This site on a DUF5606 domain-containing protein from Chitinophagales poses a mixed chemical problem. Nonpolar side chains on its strands lie among polar and charged groups, so a binder must cover the former without stranding the latter away from water. The starting design is a 90-residue minibinder, and each candidate mutates the incumbent, the best design so far. All structures and binding outcomes here are computed predictions, not measurements.

Target sequence: MELKDVLSITGLPGLFSLVSTKNNGMVVKSLEDGRTQFVSSRIHGVSSLDNISVYLTQEETAELREVLIEMKKNEDSIPLPEVKAEPAQLKAYFKKIVPEYDEEKVHVSDMKKMVKWYATLKNHDLIPAEEEKSEPSEEEESAPNEEEKTEPSEETEKDVS

Starting binder: NLRRKLRERMNELRFEMFLLQRELEKLNLRFYGYPGSEYAIDELYKLKEKVKKGAKLSEEEKKEAERIVKEMERILKEYRELAKEYEEAQ

Backbone model:
Amino acid sequence: MELKDVLSITGLPGLFSLVSTKNNGMVVKSLEDGRTQFVSSRIHGVSSLDNISVYLTQEETAELREVLIEMKKNEDSIPLPEVKAEPAQLKAYFKKIVPEYDEEKVHVSDMKKMVKWYATLKNHDLIPAEEEKSEPSEEEESAPNEEEKTEPSEETEKDVS
Amino acid sequence: NLRRKLRERMNELRFEMFLLQRELEKLNLRFYGYPGSEYAIDELYKLKEKVKKGAKLSEEEKKEAERIVKEMERILKEYRELAKEYEEAQ
Repeated sequence: MELKDVLSITGLPGLFSLVSTKNNGMVVKSLEDGRTQFVSSRIHGVSSLDNISVYLTQEETAELREVLIEMKKNEDSIPLPEVKAEPAQLKAYFKKIVPEYDEEKVHVSDMKKMVKWYATLKNHDLIPAEEEKSEPSEEEESAPNEEEKTEPSEETEKDVS
Repeated sequence: NLRRKLRERMNELRFEMFLLQRELEKLNLRFYGYPGSEYAIDELYKLKEKVKKGAKLSEEEKKEAERIVKEMERILKEYRELAKEYEEAQ
């Protein structure tokens, strides 16, 4: 199983692996308890973790996969903070892992989500291996931030962007 | 009710985007984004330029990539309009 098959699903806690797709949704397996369920495309929003990026300064972005790799590389020297850690601790941690992260666009809630994701992914040996050989790409470009900003209203009746 | 129907349609668009992103991966192309993100439009324009240059794509692959990008653009526009309606619905 690769990171591209790992999903975040609105309204459902935790992370999921993709089992199969259908016209009106998908079958997923919870990484927390291993149970499978059908997820309706009408009821739940879905995002692959492999398509998420973290904002850097100067309108640049880093892929979440790269951030996860860096978190693992440094786990012995820079311990993972608790999800409930104070904002300053989370910010200090991510400043060490991603020194160029955009402090105005990457919010504490994004940091908490990445910490939760890292812990879950590590427990399942899903942290990607460091890239050694893919085709070099000069036009490699990054995607927007994590989907947290677009998480609709399962917690509130806030807007959806 | 109206808000529920809007949310359901918005979720369907996110699912369509997810499927298109997996199709794009078969062409060794990536779209980073999702409907509703601030950055989706800029990322789509970057992808359009990459497809237009198409140095690593056959003519058939380029045609397929252009089809996928056109569908992604439709999804982003439709989602934006639905999100406006969702905010206005009470």

## Candidate 1: E8G, L19V

In the binder's first helix, Glu8 rests against target Arg42, and Leu19 against target Thr21. The E8G/L19V variant is predicted to bind less tightly than the incumbent. Both replacements only graze the target, suggesting lost packing, and glycine may also destabilize the helix.

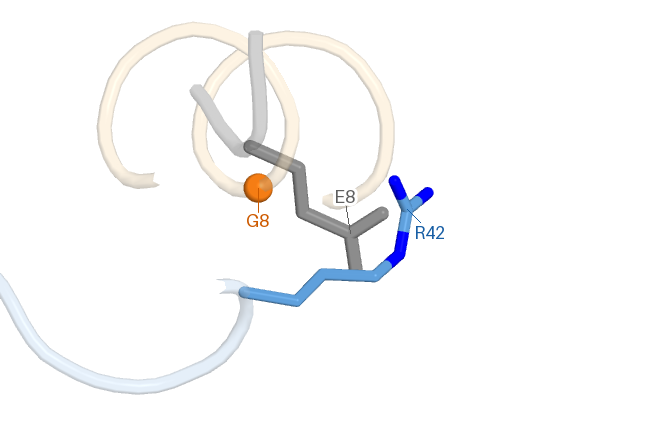
E8G beside target Arg42, with the old side chain gray, the new orange and target residues blue. Only one of the repeated predictions is pictured each time, with dashes for its possible hydrogen bonds; some don't hold up in repeat predictions, and the text doesn't count them.

## Candidate 2: P35K, Y39F

Binder loop residue Pro35 has no stable contact, while Tyr39 lies against target Tyr55. The predicted effect of P35K with Y39F is negligible, and the incumbent stays. Lys35 takes up the Tyr55 contact as Phe39 loses it, so the changes may cancel.

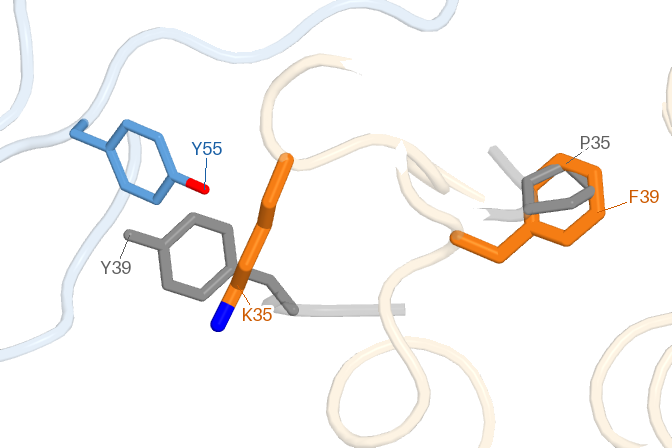
Y39F and P35K near target Tyr55, with the old binder overlaid on the new pose.

## Candidate 3: F15W, Y32S

Binder Phe15 covers target Gly25, Met26, Ser41 and Val46; Tyr32 touches target Asn51 and hydrogen-bonds to Glu63. When F15W and Y32S are introduced, the modelled complex is about as tight, and neither is kept. Trp15 trades Val46 for target Thr21, and Ser32 retains tyrosine's partners. Both positions seem to tolerate these replacements, although new salt bridges elsewhere could mask a cost.

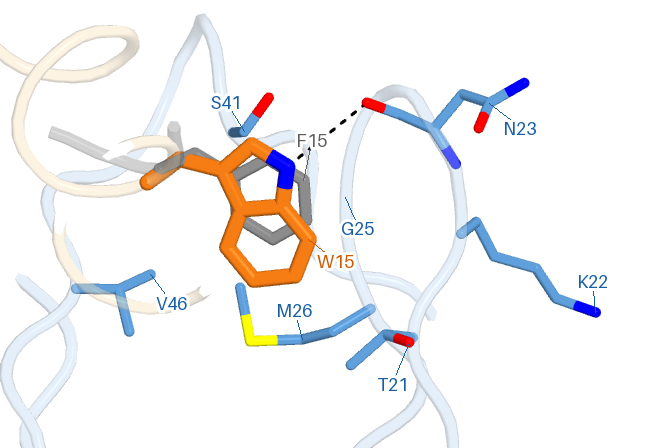
F15W among target Thr21, Gly25, Met26, Ser41 and Val46.

## Candidate 4: R30N, E43I

Binder Arg30 forms a loop salt bridge with target Asp50, close to the like-charged Arg65; Glu43, in the binder's second helix, has no regular partner. The R30N/E43I variant is expected to bind less tightly than the incumbent. Neither new residue engages the target, making the lost salt bridge a likely cause.

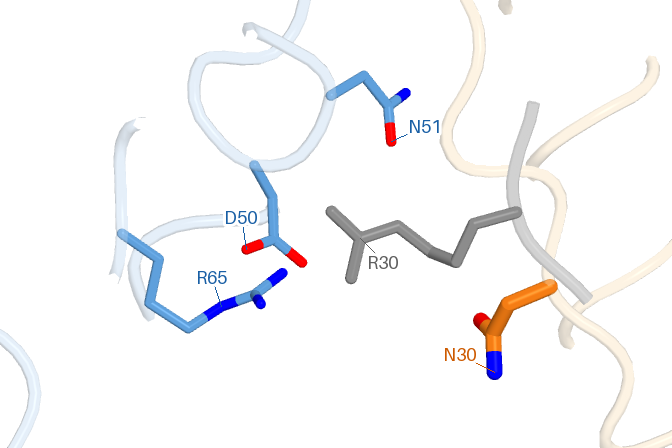
R30N near target Asp50, Asn51 and Arg65.

## Candidate 5: E8D, R22K

Binder Glu8 touches target Arg42, while Arg22, further along the same helix, pairs with target Asp5 and lies against Leu18. The computed effect of E8D with R22K is unfavorable. Asp8 still meets Arg42, and Lys22 keeps the salt bridge and hydrogen-bonds to the target Lys4 backbone, but leaves Leu18. Preserving charge may therefore be insufficient.

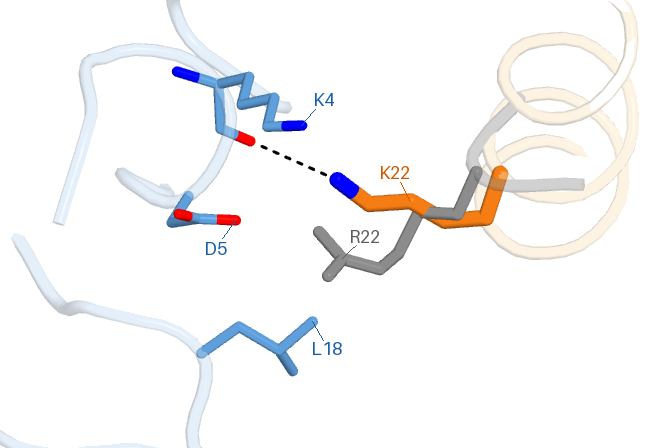
R22K beside target Lys4, Asp5 and Leu18.

## Candidate 6: R22M, K50E

R22M removes the binder's positive charge facing target Asp5, and K50E alters an unengaged second-helix position. With both introduced, the predicted complex is weaker. No reliable pose emerges, so the explanation is tentative: methionine cannot replace arginine's salt bridge.

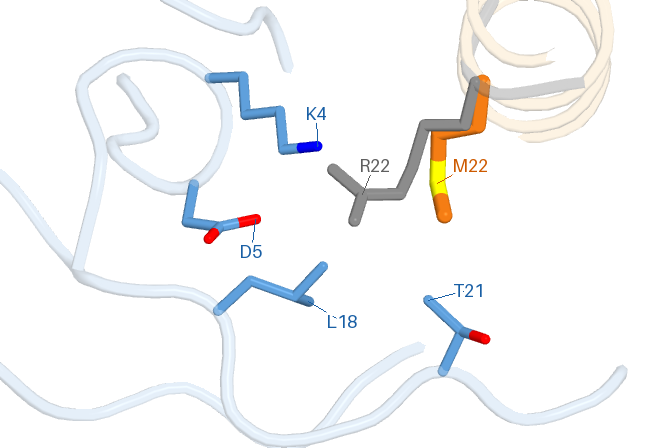
R22M overlaid on the earlier pose, near target Lys4, Asp5, Leu18 and Thr21.

## Candidate 7: M10F, F15N

Binder Met10 makes no lasting contact, whereas Phe15 covers the patch around target Met26. The M10F/F15N variant is predicted to bind far less tightly than the incumbent. Its placement is uncertain. Small, polar asparagine probably cannot replace the aromatic ring, though M10F may contribute.

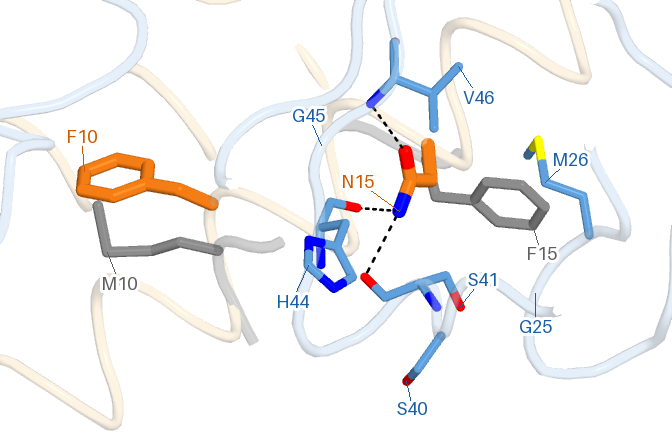
F15N and M10F near target Gly25, Met26, Ser41 and Val46.

## Candidate 8: E8K, L19Y

These mutations replace binder Glu8, against target Arg42, and Leu19, against target Thr21. Their modelled effect on binding is unfavorable. Tyr19 adds target Met26 and a hydrogen bond to the Gly25 backbone, but Lys8 puts positive charge beside Arg42, which loses its salt bridge to binder Glu12 and backbone hydrogen bond to binder Asn11. That disruption plausibly outweighs the gains.

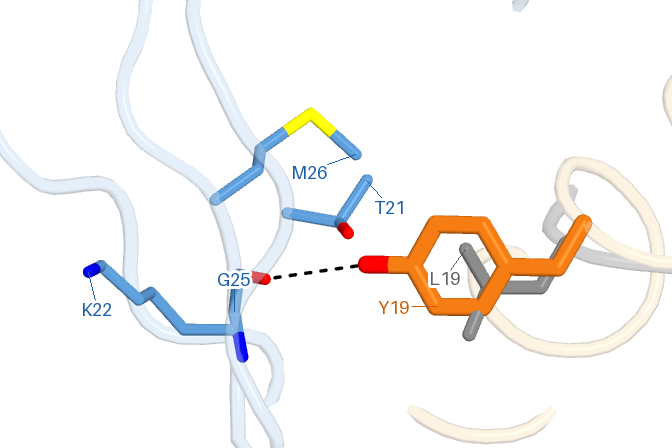
L19Y beside target Thr21, Lys22, Gly25 and Met26.

## Candidate 9: F18N, S37T

Phe18, in the binder's first helix, sits against target Leu7, Leu18, Val46 and Ser48; binder loop residue Ser37 has no consistent contact. When F18N and S37T are introduced, the predicted complex is far weaker. No dependable pose results, probably because asparagine suits this largely hydrophobic patch poorly.

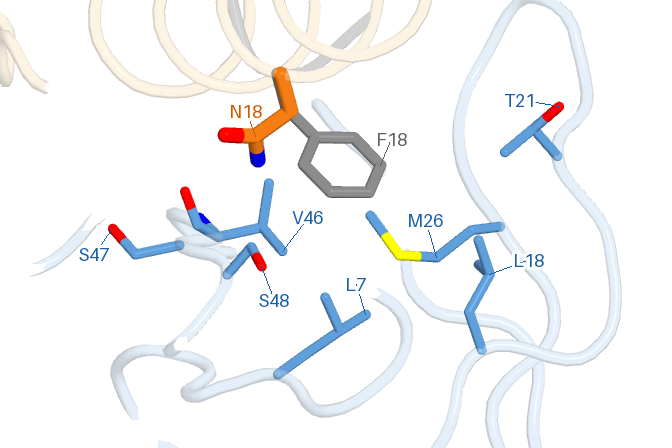
F18N overlaid on the earlier pose, among target Leu7, Leu18, Val46 and Ser48.

## Candidate 10: K50R, E87H

Lys50 and Glu87, in the binder's second and third helices, lack stable target contacts. The K50R/E87H variant is expected to bind about as tightly as the incumbent, which stays. Neither replacement engages the target. Binder Arg14 loses its hydrogen bond to target Ser47, suggesting that this bond is dispensable.

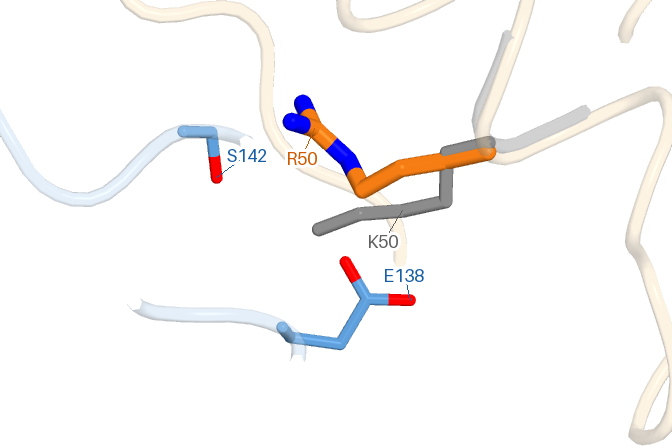
K50R with target Glu138 and Ser142, the old binder overlaid on the new pose.

## Candidate 11: F18N, K50Y

F18N again removes the binder's ring from target Leu7, Leu18 and Val46, now alongside K50Y at an unengaged position. The predicted effect is strongly unfavorable. The binder cannot be placed with confidence, and the same result with different accompanying mutations points to the loss of Phe18.

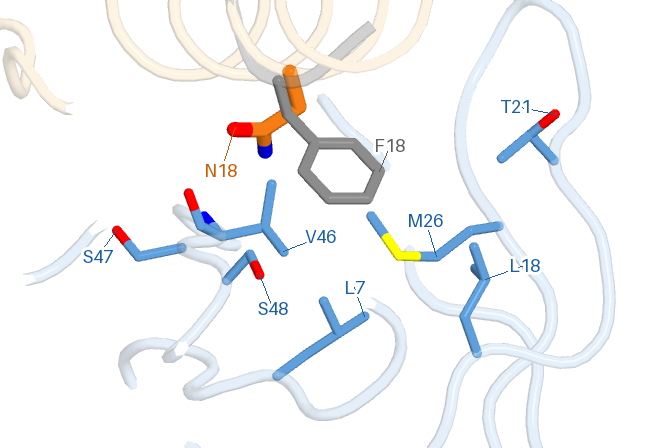
F18N near target Leu7, Leu18, Met26 and Val46, overlaid on the earlier pose.

## Candidate 12: Y39W, E43D

Binder Tyr39 leans on target Tyr55, while Glu43 has no settled partner. When Y39W and E43D are introduced, the computed complex is weaker. Trp39 touches target Tyr55 and Glu59, and Asp43 reaches target Pro144, while binder Arg14 again loses its hydrogen bond. These contacts do not readily explain the decline.

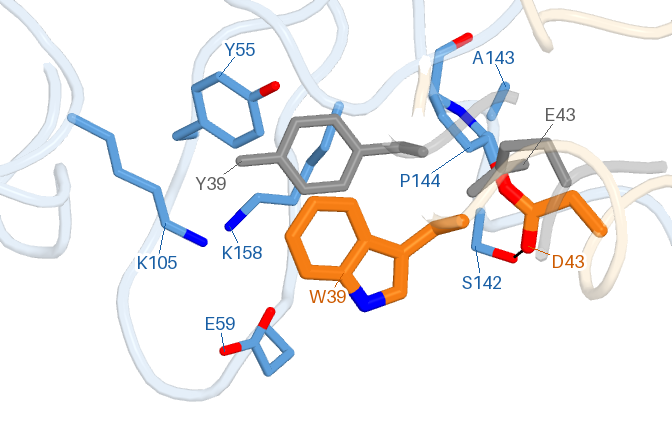
Y39W and E43D near target Tyr55, Glu59 and Pro144.

## Candidate 13: Y39Q, E85K

Y39Q replaces the same binder ring beside target Tyr55, and E85K reverses a third-helix charge outside the interface. This variant is predicted to bind more tightly and becomes the incumbent. Gln39 retains Tyr55 and hydrogen-bonds to the target Ser53 backbone, while Lys85 stays unengaged. A flexible amide may suit this strand better than the rings tried, although the mutations are not tested separately.

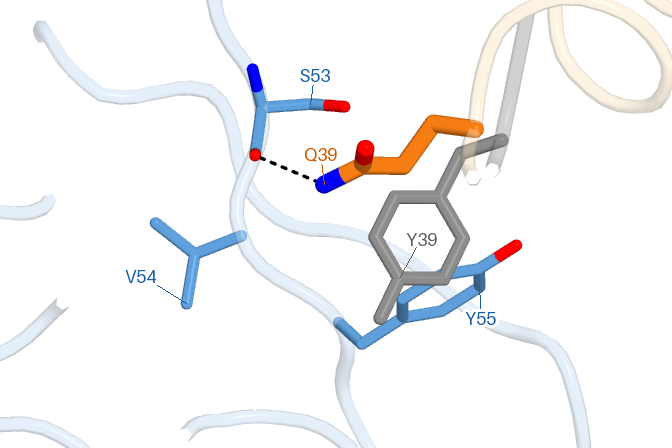
Y39Q beside target Ser53, Val54 and Tyr55, with the old binder overlaid on the new pose.

## Candidate 14: Q21K, R22L

In the new incumbent, Gln21 touches target Asn51, and Arg22 engages target Asp5, Leu18 and the Lys4 backbone. The expected effect of Q21K with R22L is unfavorable. Lys21 merely brushes Asn51, Leu22 scarcely reaches Leu18, and binder Tyr32 loses its hydrogen bond to target Glu63. Losing arginine's polar interactions probably contributes.

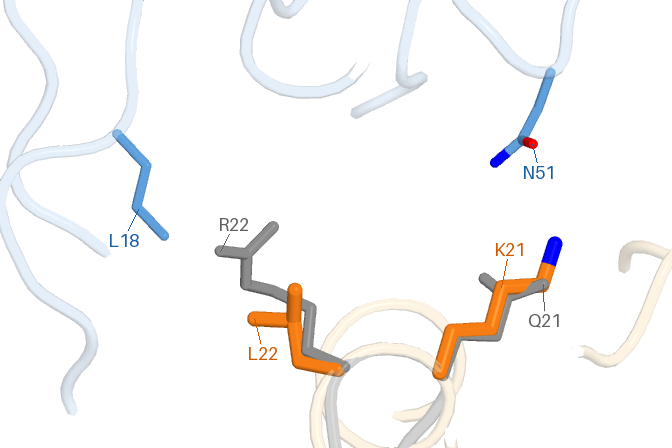
R22L and Q21K near target Leu18 and Asn51, with the old binder overlaid on the new pose.

## Candidate 15: R4E, E25S

In the binder's first helix, Arg4 has no regular partner, while Glu25 forms a salt bridge with target Lys4 but lies near target Asp50. When R4E and E25S are introduced, the modelled complex is tighter, and both are carried forward. Glu4 stays unengaged, and Ser25 only grazes Lys4. Relief of repulsion from Asp50 may outweigh the lost bridge, though R4E could act indirectly.

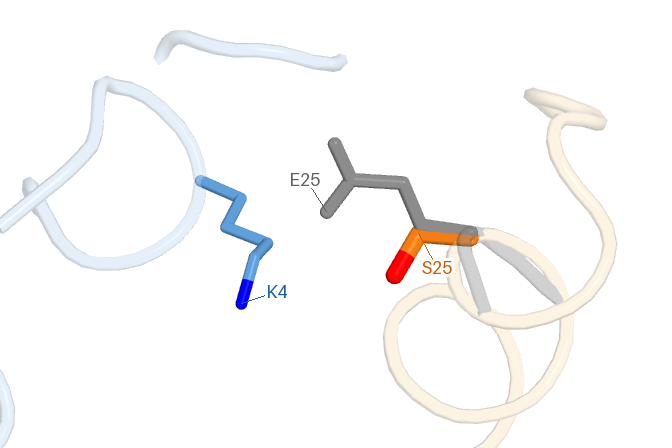
E25S beside target Lys4, with the old binder overlaid on the new pose.

## Candidate 16: S37E, I41L

Neither Ser37 in the binder's loop nor Ile41 in its second helix consistently touches the target. The S37E/I41L variant is predicted to bind more tightly and replaces the incumbent. The pose shifts, but Glu37 only skims target Tyr55 and Thr150, and Leu41 remains unengaged. The contacts leave this gain unexplained.

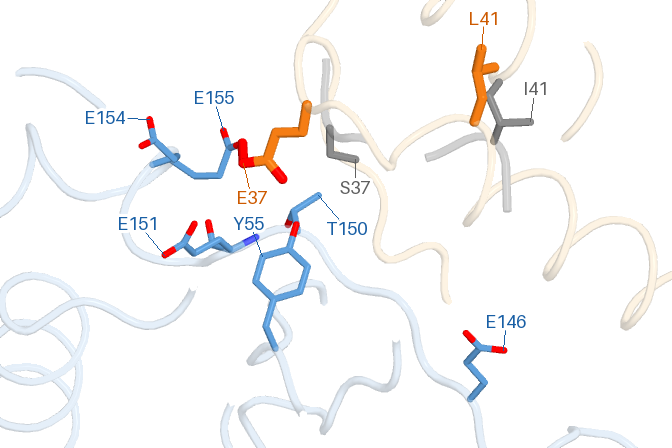
S37E and I41L with target Tyr55, Glu146 and Thr150.

## Candidate 17: R22K, K46Y

Binder Arg22 still holds target Lys4, Asp5 and Leu18, while second-helix Lys46 lightly touches target Glu59 and Glu147. The computed effect of R22K with K46Y is strongly unfavorable. No trustworthy pose is obtained. Lysine may again substitute poorly for arginine, and removing a positive charge near target glutamates may add to the cost.

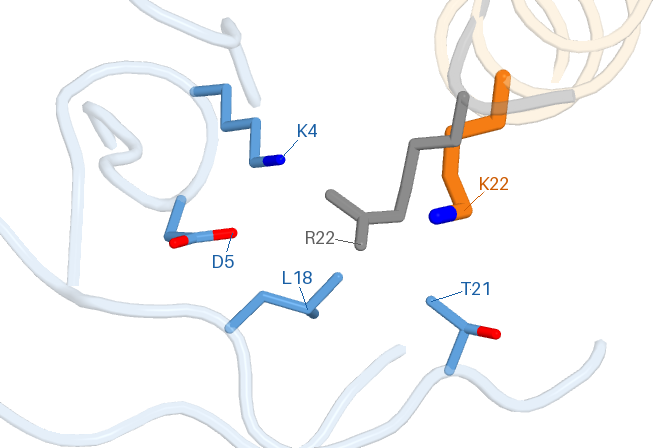
R22K near target Lys4, Asp5, Leu18 and Thr21.

## What the predictions favor

Candidate 16 is the best design overall, carrying R4E, E25S, S37E, Y39Q, I41L and E85K. Its predicted binding is far better than that of the starting design, and its interface is confidently modelled.

Final binder: NLREKLRERMNELRFEMFLLQRELSKLNLRFYGYPGEEQALDELYKLKEKVKKGAKLSEEEKKEAERIVKEMERILKEYRELAKKYEEAQ

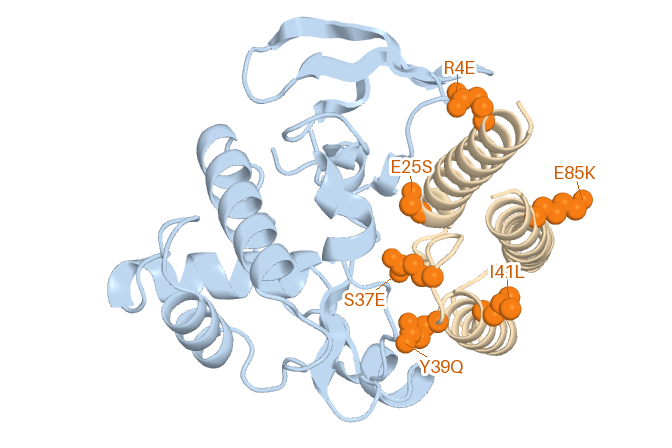
The final complex, with the target pale blue, the binder pale orange and mutated side chains as orange spheres.

The predictions favor a binder whose first helix carries the interface. It presents phenylalanine at position 18 to target Leu7 and Val46, an aromatic ring at 15 to target Gly25 and Met26, and arginine at 22 to target Asp5, Leu18 and the Lys4 backbone. Binder Glu8, Asn11 and Glu12 surround target Arg42, and binder Leu19 covers target Thr21.

In the binder's loop, they favor Arg30 opposite target Asp50, a hydroxyl side chain at 32 for target Glu63, and glutamine at 39, which hydrogen-bonds to target Tyr55 in the final model. A small neutral residue at binder position 25 may also help.

Because mutations come in pairs, these individual preferences remain inferences. The predictions argue most strongly against small polar replacements for binder Phe15 or Phe18. They also discourage replacing Arg22, even with lysine, removing the salt bridge to target Asp50, or placing positive charge beside target Arg42.